The target was a tetratricopeptide repeat protein from Nostocaceae.

Target sequence: MKNYQAALADYNQGIKLQPDNAQAYFARGVVRFQLKDYQAALADLNQAIKLQPDNANGYFFRGVIYQKQGNDNAALSDYNQAIAKDAKLVPAIINIGYIKYENGDVDGAIAQWEKAVQINSSLAEPQMALAVALYAKGEQQKALNMAQAALRLDKTWADVEVLKQNLWGTRLIDEARKLLATPSIQAFIKH

Starting minibinder sequence: MLEEFKKEVSGMTSDEILDVFLRYMDYFERNGDLLSDEDRKVLKEEIDYAFFRLVRGDDDDDV

This is the structural model for those sequences.
Amino acid sequence: MKNYQAALADYNQGIKLQPDNAQAYFARGVVRFQLKDYQAALADLNQAIKLQPDNANGYFFRGVIYQKQGNDNAALSDYNQAIAKDAKLVPAIINIGYIKYENGDVDGAIAQWEKAVQINSSLAEPQMALAVALYAKGEQQKALNMAQAALRLDKTWADVEVLKQNLWGTRLIDEARKLLATPSIQAFIKH
Amino acid sequence: MLEEFKKEVSGMTSDEILDVFLRYMDYFERNGDLLSDEDRKVLKEEIDYAFFRLVRGDDDDDV
């Protein structure tokens, strides 16, 4: 962590001078998030949202923090608010899917990831999530084809640590390990 | 212009993306009212892209 503390000091000073600057709170929240100080990041986001209640990114970002803390209900509420402000906010749509899947709503999760792919068909993330969910449902050939397509877009999604970093829950990751272990995907990854 | 920005950012570490995000936010704050409507829109989109990259992959430490 080389420059985060200097950035934090600059924002602390700027906010003292102009305490109604919503963008300064939002930016300090990002710095605090990178430092993993989630309570401080939430405090900044609450203030940023209060000052700019129509900013979809404020709600999305607060939703991410709630999801990382395991507060799925608050995360869903914020992701829905973010989508209300920006109906094509694909990252929020994808993350709702992760929460739905972990709660046992598999068809609801698939619907979210299908919507994300419809909005942007070049994203590996929702295609990989779909492939894993379809594999778990027994649609194995369709799942393997979709996983290969997703990995052609971005092979890093075969790395379980990447999945964890992108808020995949334990149930979906357990199924991803099964799909990734298949001979078909293993042969694809090696080439 | 946004596609060129995305390509450049895709090769960056989290620390580099944070630096871009903070510099672009500061520039927008100081100069946003002086920009044309198109330049202001492009800058906002670049800031948003950097933001999404930062909050999605935050668990990765650059050591």

All structures and binding outcomes described here were predictions, unsupported by experimental affinity measurements.

With L18Q + D48K + F51H made in the starting binder, predicted binding was far poorer. Binder L18 had rested against target Y4, D48 had hydrogen-bonded to target N57, and F51 had sat among target F26, V30, N57, F60 and F61. The variant could not be placed reliably. Making two hydrophobic contacts polar while reversing a charge offered several possible causes, and the starting sequence remained the working design.

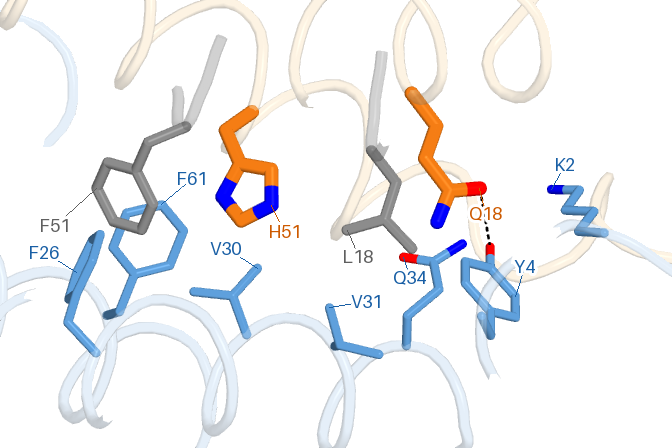
F51H and L18Q near target Y4, F26, V30 and F61, with old side chains in gray, new ones in orange and target residues in blue. Only one of the repeated predictions is pictured each time, with dashes for its possible hydrogen bonds; only those that persist from model to model count as bonds in the text.

Introducing S14D + L22N + E29P gave much looser predicted binding, with no dependable pose. In the binder's second helix, S14 had grazed target Y4, L22 had lain against target Y11 and V31, and E29 had hydrogen-bonded to target N21. Asparagine probably suited the hydrophobic site poorly, and proline may have disturbed the helix.

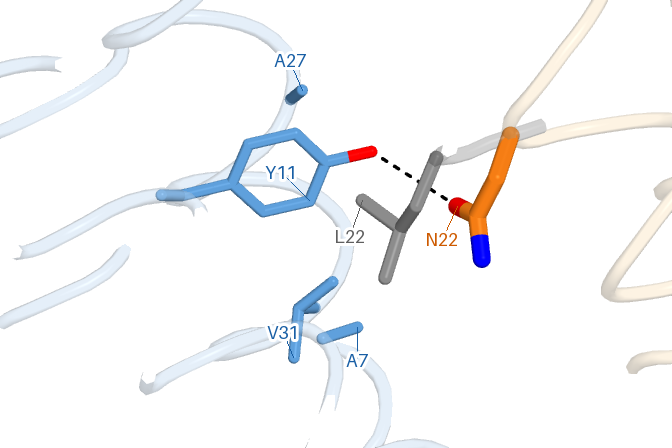
L22N beside target A7, Y11, A27 and V31.

What F21S + F28L + F52I did was sharply reduce predicted binding. Binder F21 had covered target F26, A27 and V30, and F52 had met target F60 and P91, whereas F28 had no stable partner. The new arrangement was uncertain, but losing both interfacial rings plausibly left too little nonpolar surface to bury.

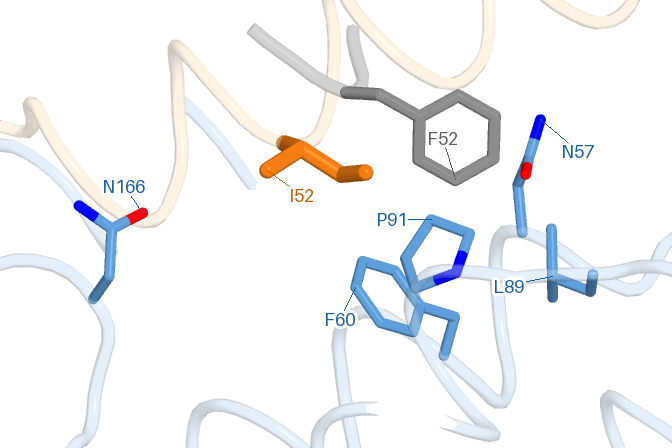
F52I among target N57, F60, L89 and P91.

The model indicated that F52M + D59Y greatly weakened the interface. No reliable complex emerged to show what replaced the contacts of binder F52, or that of the loop residue D59 with target Q165. Flexible methionine may have been a poor stand-in for a flat ring, although the tyrosine could also have been responsible.

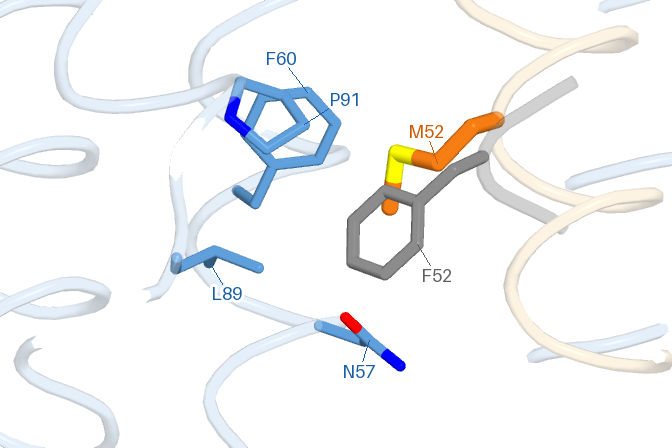
F52M beside target N57, F60, L89 and P91.

F52H + R56Y + D61A was expected to lower affinity substantially, and its pose was unresolved. In the binder's third helix, R56 had formed a salt bridge with target E125 and a hydrogen bond with target N166. Tyrosine could not supply that positive charge, and histidine made position 52 more polar. Binder D61 had only brushed target K36.

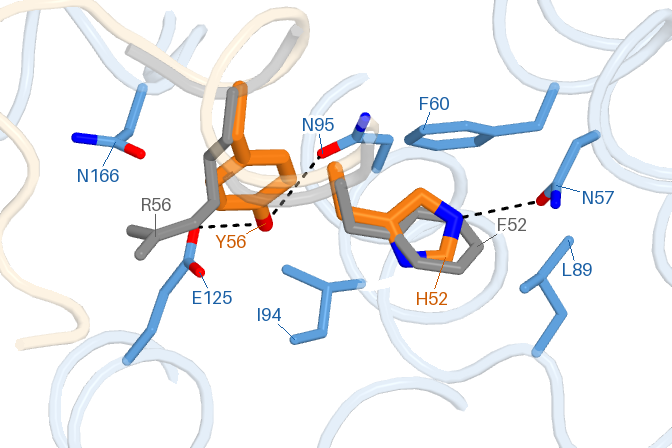
R56Y and F52H near target F60, L89, N95, E125 and N166.

When F28Y + E29R + F51W was made, binding was likely to be far poorer, again without a trustworthy pose. Tryptophan may have been too bulky for the site that held binder F51, while arginine reversed the charge of the residue bonded to target N21. Position 28 had no steady contact to lose.

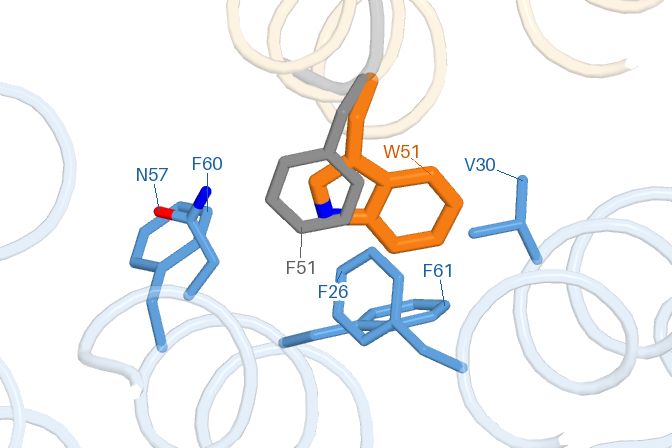
F51W among target F26, V30, N57, F60 and F61, with the variant overlaid on the earlier pose.

Introducing S14N + D58S produced tighter predicted binding. Binder position 14 exchanged a glancing contact with target Y4 for one with Q34. In the loop, binder D58 gave up its salt bridge with target K36, and the serine lightly touched target F33, K36, K68 and Q165. These contacts did not readily explain the gain, but both substitutions entered the working design.

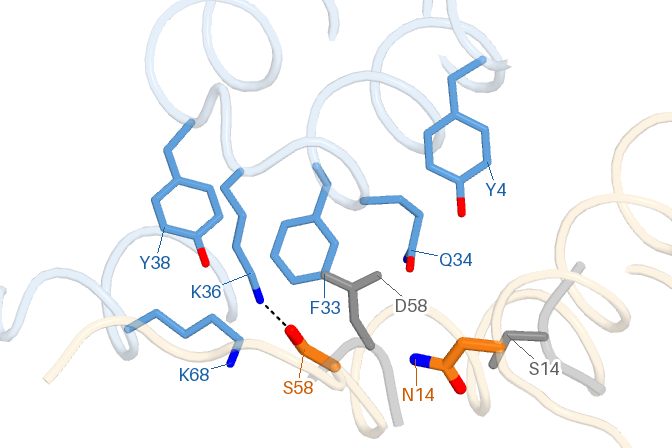
D58S and S14N with target Y4, F33, Q34 and K36.

The effect of F28Q + R56K + D59N was to boost predicted binding. Binder Q28 came just within reach of target Q23. K56 kept the arginine's salt bridge to target E125 and hydrogen bond to N95, and also bonded to the backbone of N166. Binder N59 settled against target Q165, while the unchanged D60 gained a salt bridge with target K36. The richer polar network may have explained the improvement, and all three substitutions were carried forward.

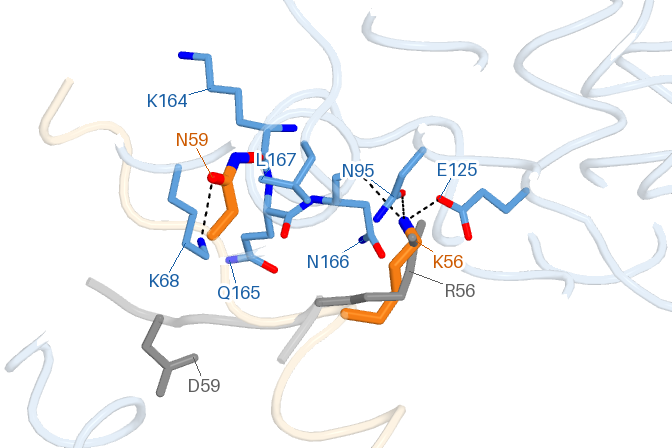
R56K and D59N near target N95, E125, Q165 and N166.

According to the model, F21E + E29A severely weakened the interface, leaving no credible pose. Glutamate put a charge where the binder's ring had covered target F26, A27 and V30, which was probably costly. Alanine also removed the side chain that had bonded to target N21.

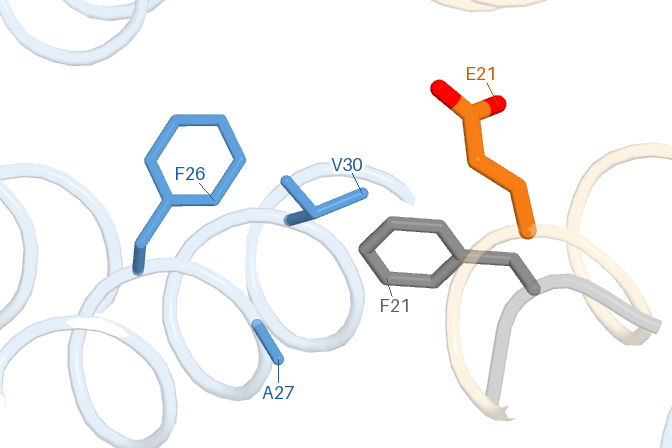
F21E facing target F26, A27 and V30.

V55A + S58D + N59Q was expected to lower affinity considerably. Binder A55 still met target F61, though with a smaller side chain. The restored D58 lacked the serine's close contact with target F33, and Q59 left target Q165 and merely skimmed K36. Binder D60 also lost its salt bridge, and K56 shifted its packing from target N95 to N166, suggesting a general loosening around the loop.

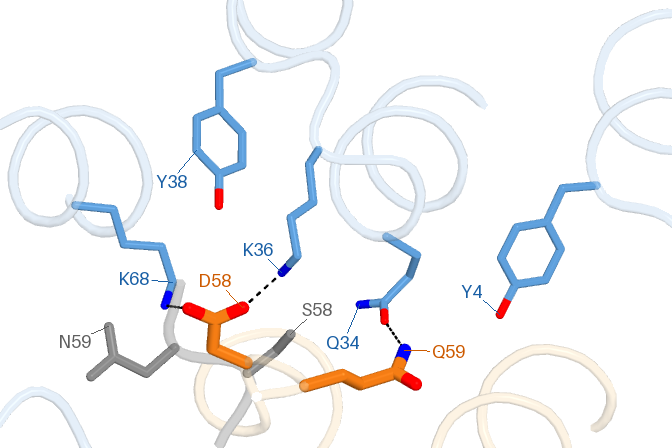
N59Q and S58D near target Q34, K36, Y38 and K68, with the old binder overlaid on the new pose.

With Y49N + F51L + D60Y, predicted binding was much poorer and the binder's position was uncertain. Binder Y49 had made no lasting target contact, but D60 had paired with target K36 and F51 had occupied the largely aromatic site around target F26, F60 and F61. Leucine may have filled that site incompletely, although this round could not separate the three effects.

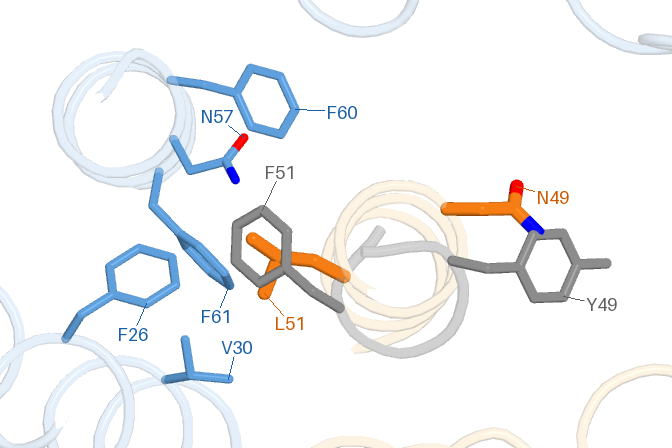
F51L and Y49N, shown with target F26, V30, N57, F60 and F61.

Introducing N14D + E29A led to far looser predicted binding and no reliable placement. Binder N14 had only grazed target Q34, whereas E29 had hydrogen-bonded to target N21. Every variant that replaced E29 had fared badly, consistent with a useful bond, but none changed it alone, and the added charge at position 14 may also have mattered.

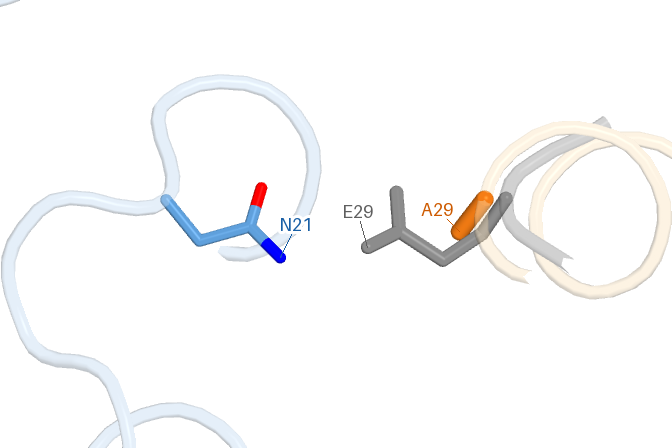
E29A opposite target N21, with the variant overlaid on the earlier pose.

What M25F + F52G did was greatly reduce predicted binding. Binder M25 had leaned on target Q23, but the phenylalanine found no steady partner. F52 had spanned target N57, F60, L89 and P91, while glycine scarcely reached F60 and P91. The pose shifted, separating binder L18 from target Y4 and Q34, and binder F21 from target A27. New contacts elsewhere along the second helix apparently did not compensate.

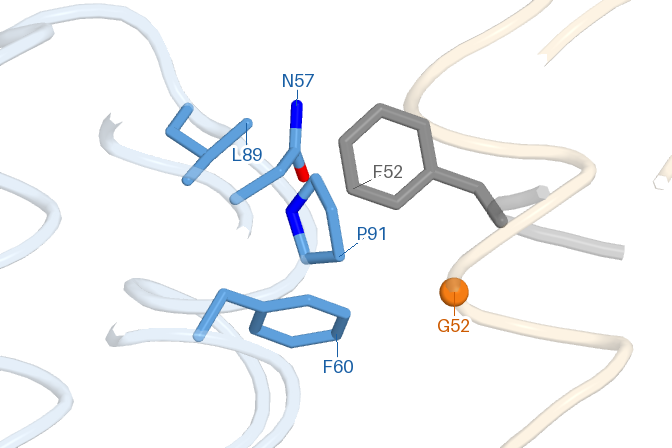
F52G beside target N57, F60, L89 and P91.

The model indicated that L2K + N31E + D60Y strengthened the interface. Binder positions 2 and 31 had no stable target contact before or after. Position 60 abandoned its salt bridge with target K36, and the tyrosine lay against target P91 and L123 and hydrogen-bonded to E125, a site suited to a ring with a polar tip. Binder S58 also gained a hydrogen bond to target N166. These contacts offered the likeliest explanation, and suggested that D60Y had not itself caused the earlier loss alongside Y49N and F51L. This variant became the working design.

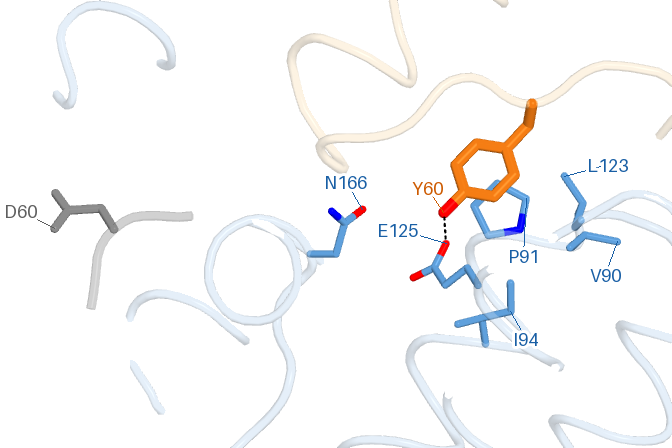
D60Y near target P91, L123, E125 and N166, with the old binder overlaid on the new pose.

L18Y + L22F + K56R was expected to lower affinity sharply. The binder adopted a different pose, in which Y18 left target Y4, met M1 and hydrogen-bonded to Q34. Binder position 22 moved from target Y11 and V31 to F26, A27 and V30, the patch previously covered by binder F21. R56 retained the salt bridge to target E125, so the larger rings may have been what displaced the binder. The substitutions were discarded.

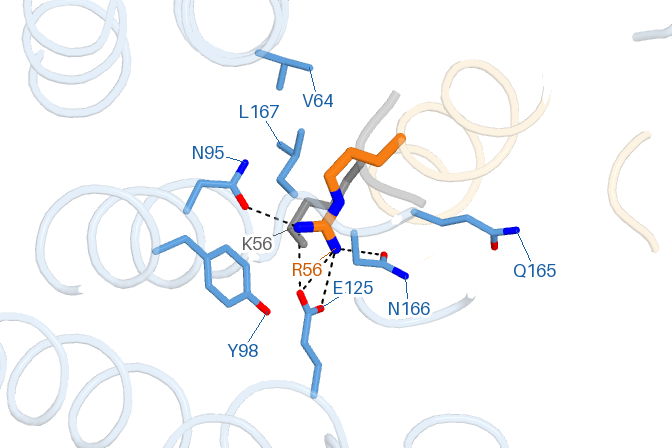
K56R among target N95, Y98, E125, N166 and L167.

The best design overall therefore carried L2K + S14N + F28Q + N31E + R56K + D58S + D59N + D60Y. It was predicted to bind far better than the starting binder, with a confidently modelled interface.

Final sequence: MKEEFKKEVSGMTNDEILDVFLRYMDYQEREGDLLSDEDRKVLKEEIDYAFFRLVKGSNYDDV

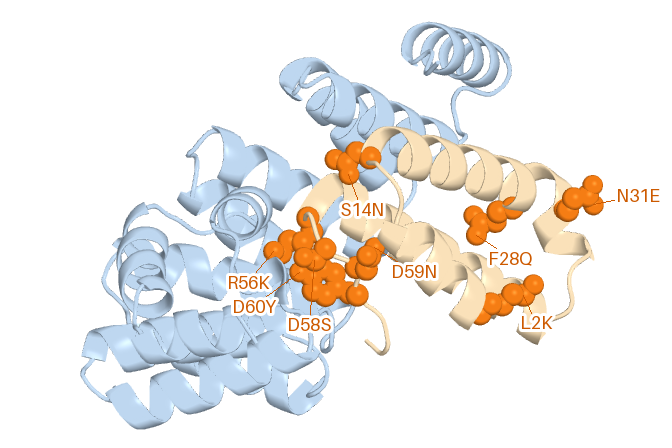
The final complex, with the target in pale blue, the binder in pale orange and side chains differing from the start as orange spheres.

Taken together, the predictions favored a preserved hydrophobic core, although no substitution was tested alone. Binder F21, F51 and F52 supplied rings to the target surface running from F26 and V30 to F60, F61 and P91, supported by aliphatic L18, L22, M25, L54 and V55. Around this core, the favored design hydrogen-bonded through binder D15, Q28, E29 and D48 to target Y4, Q23, N21 and N57, respectively. Near target N95, E125 and N166, the predictions favored a positive side chain at binder position 56, lysine in the best design, with a small polar serine at 58 and a tyrosine at 60. Salt bridges to target K36 appeared dispensable. The predictions disfavored combinations that replaced E29, or that made the core residues polar, smaller or bulkier.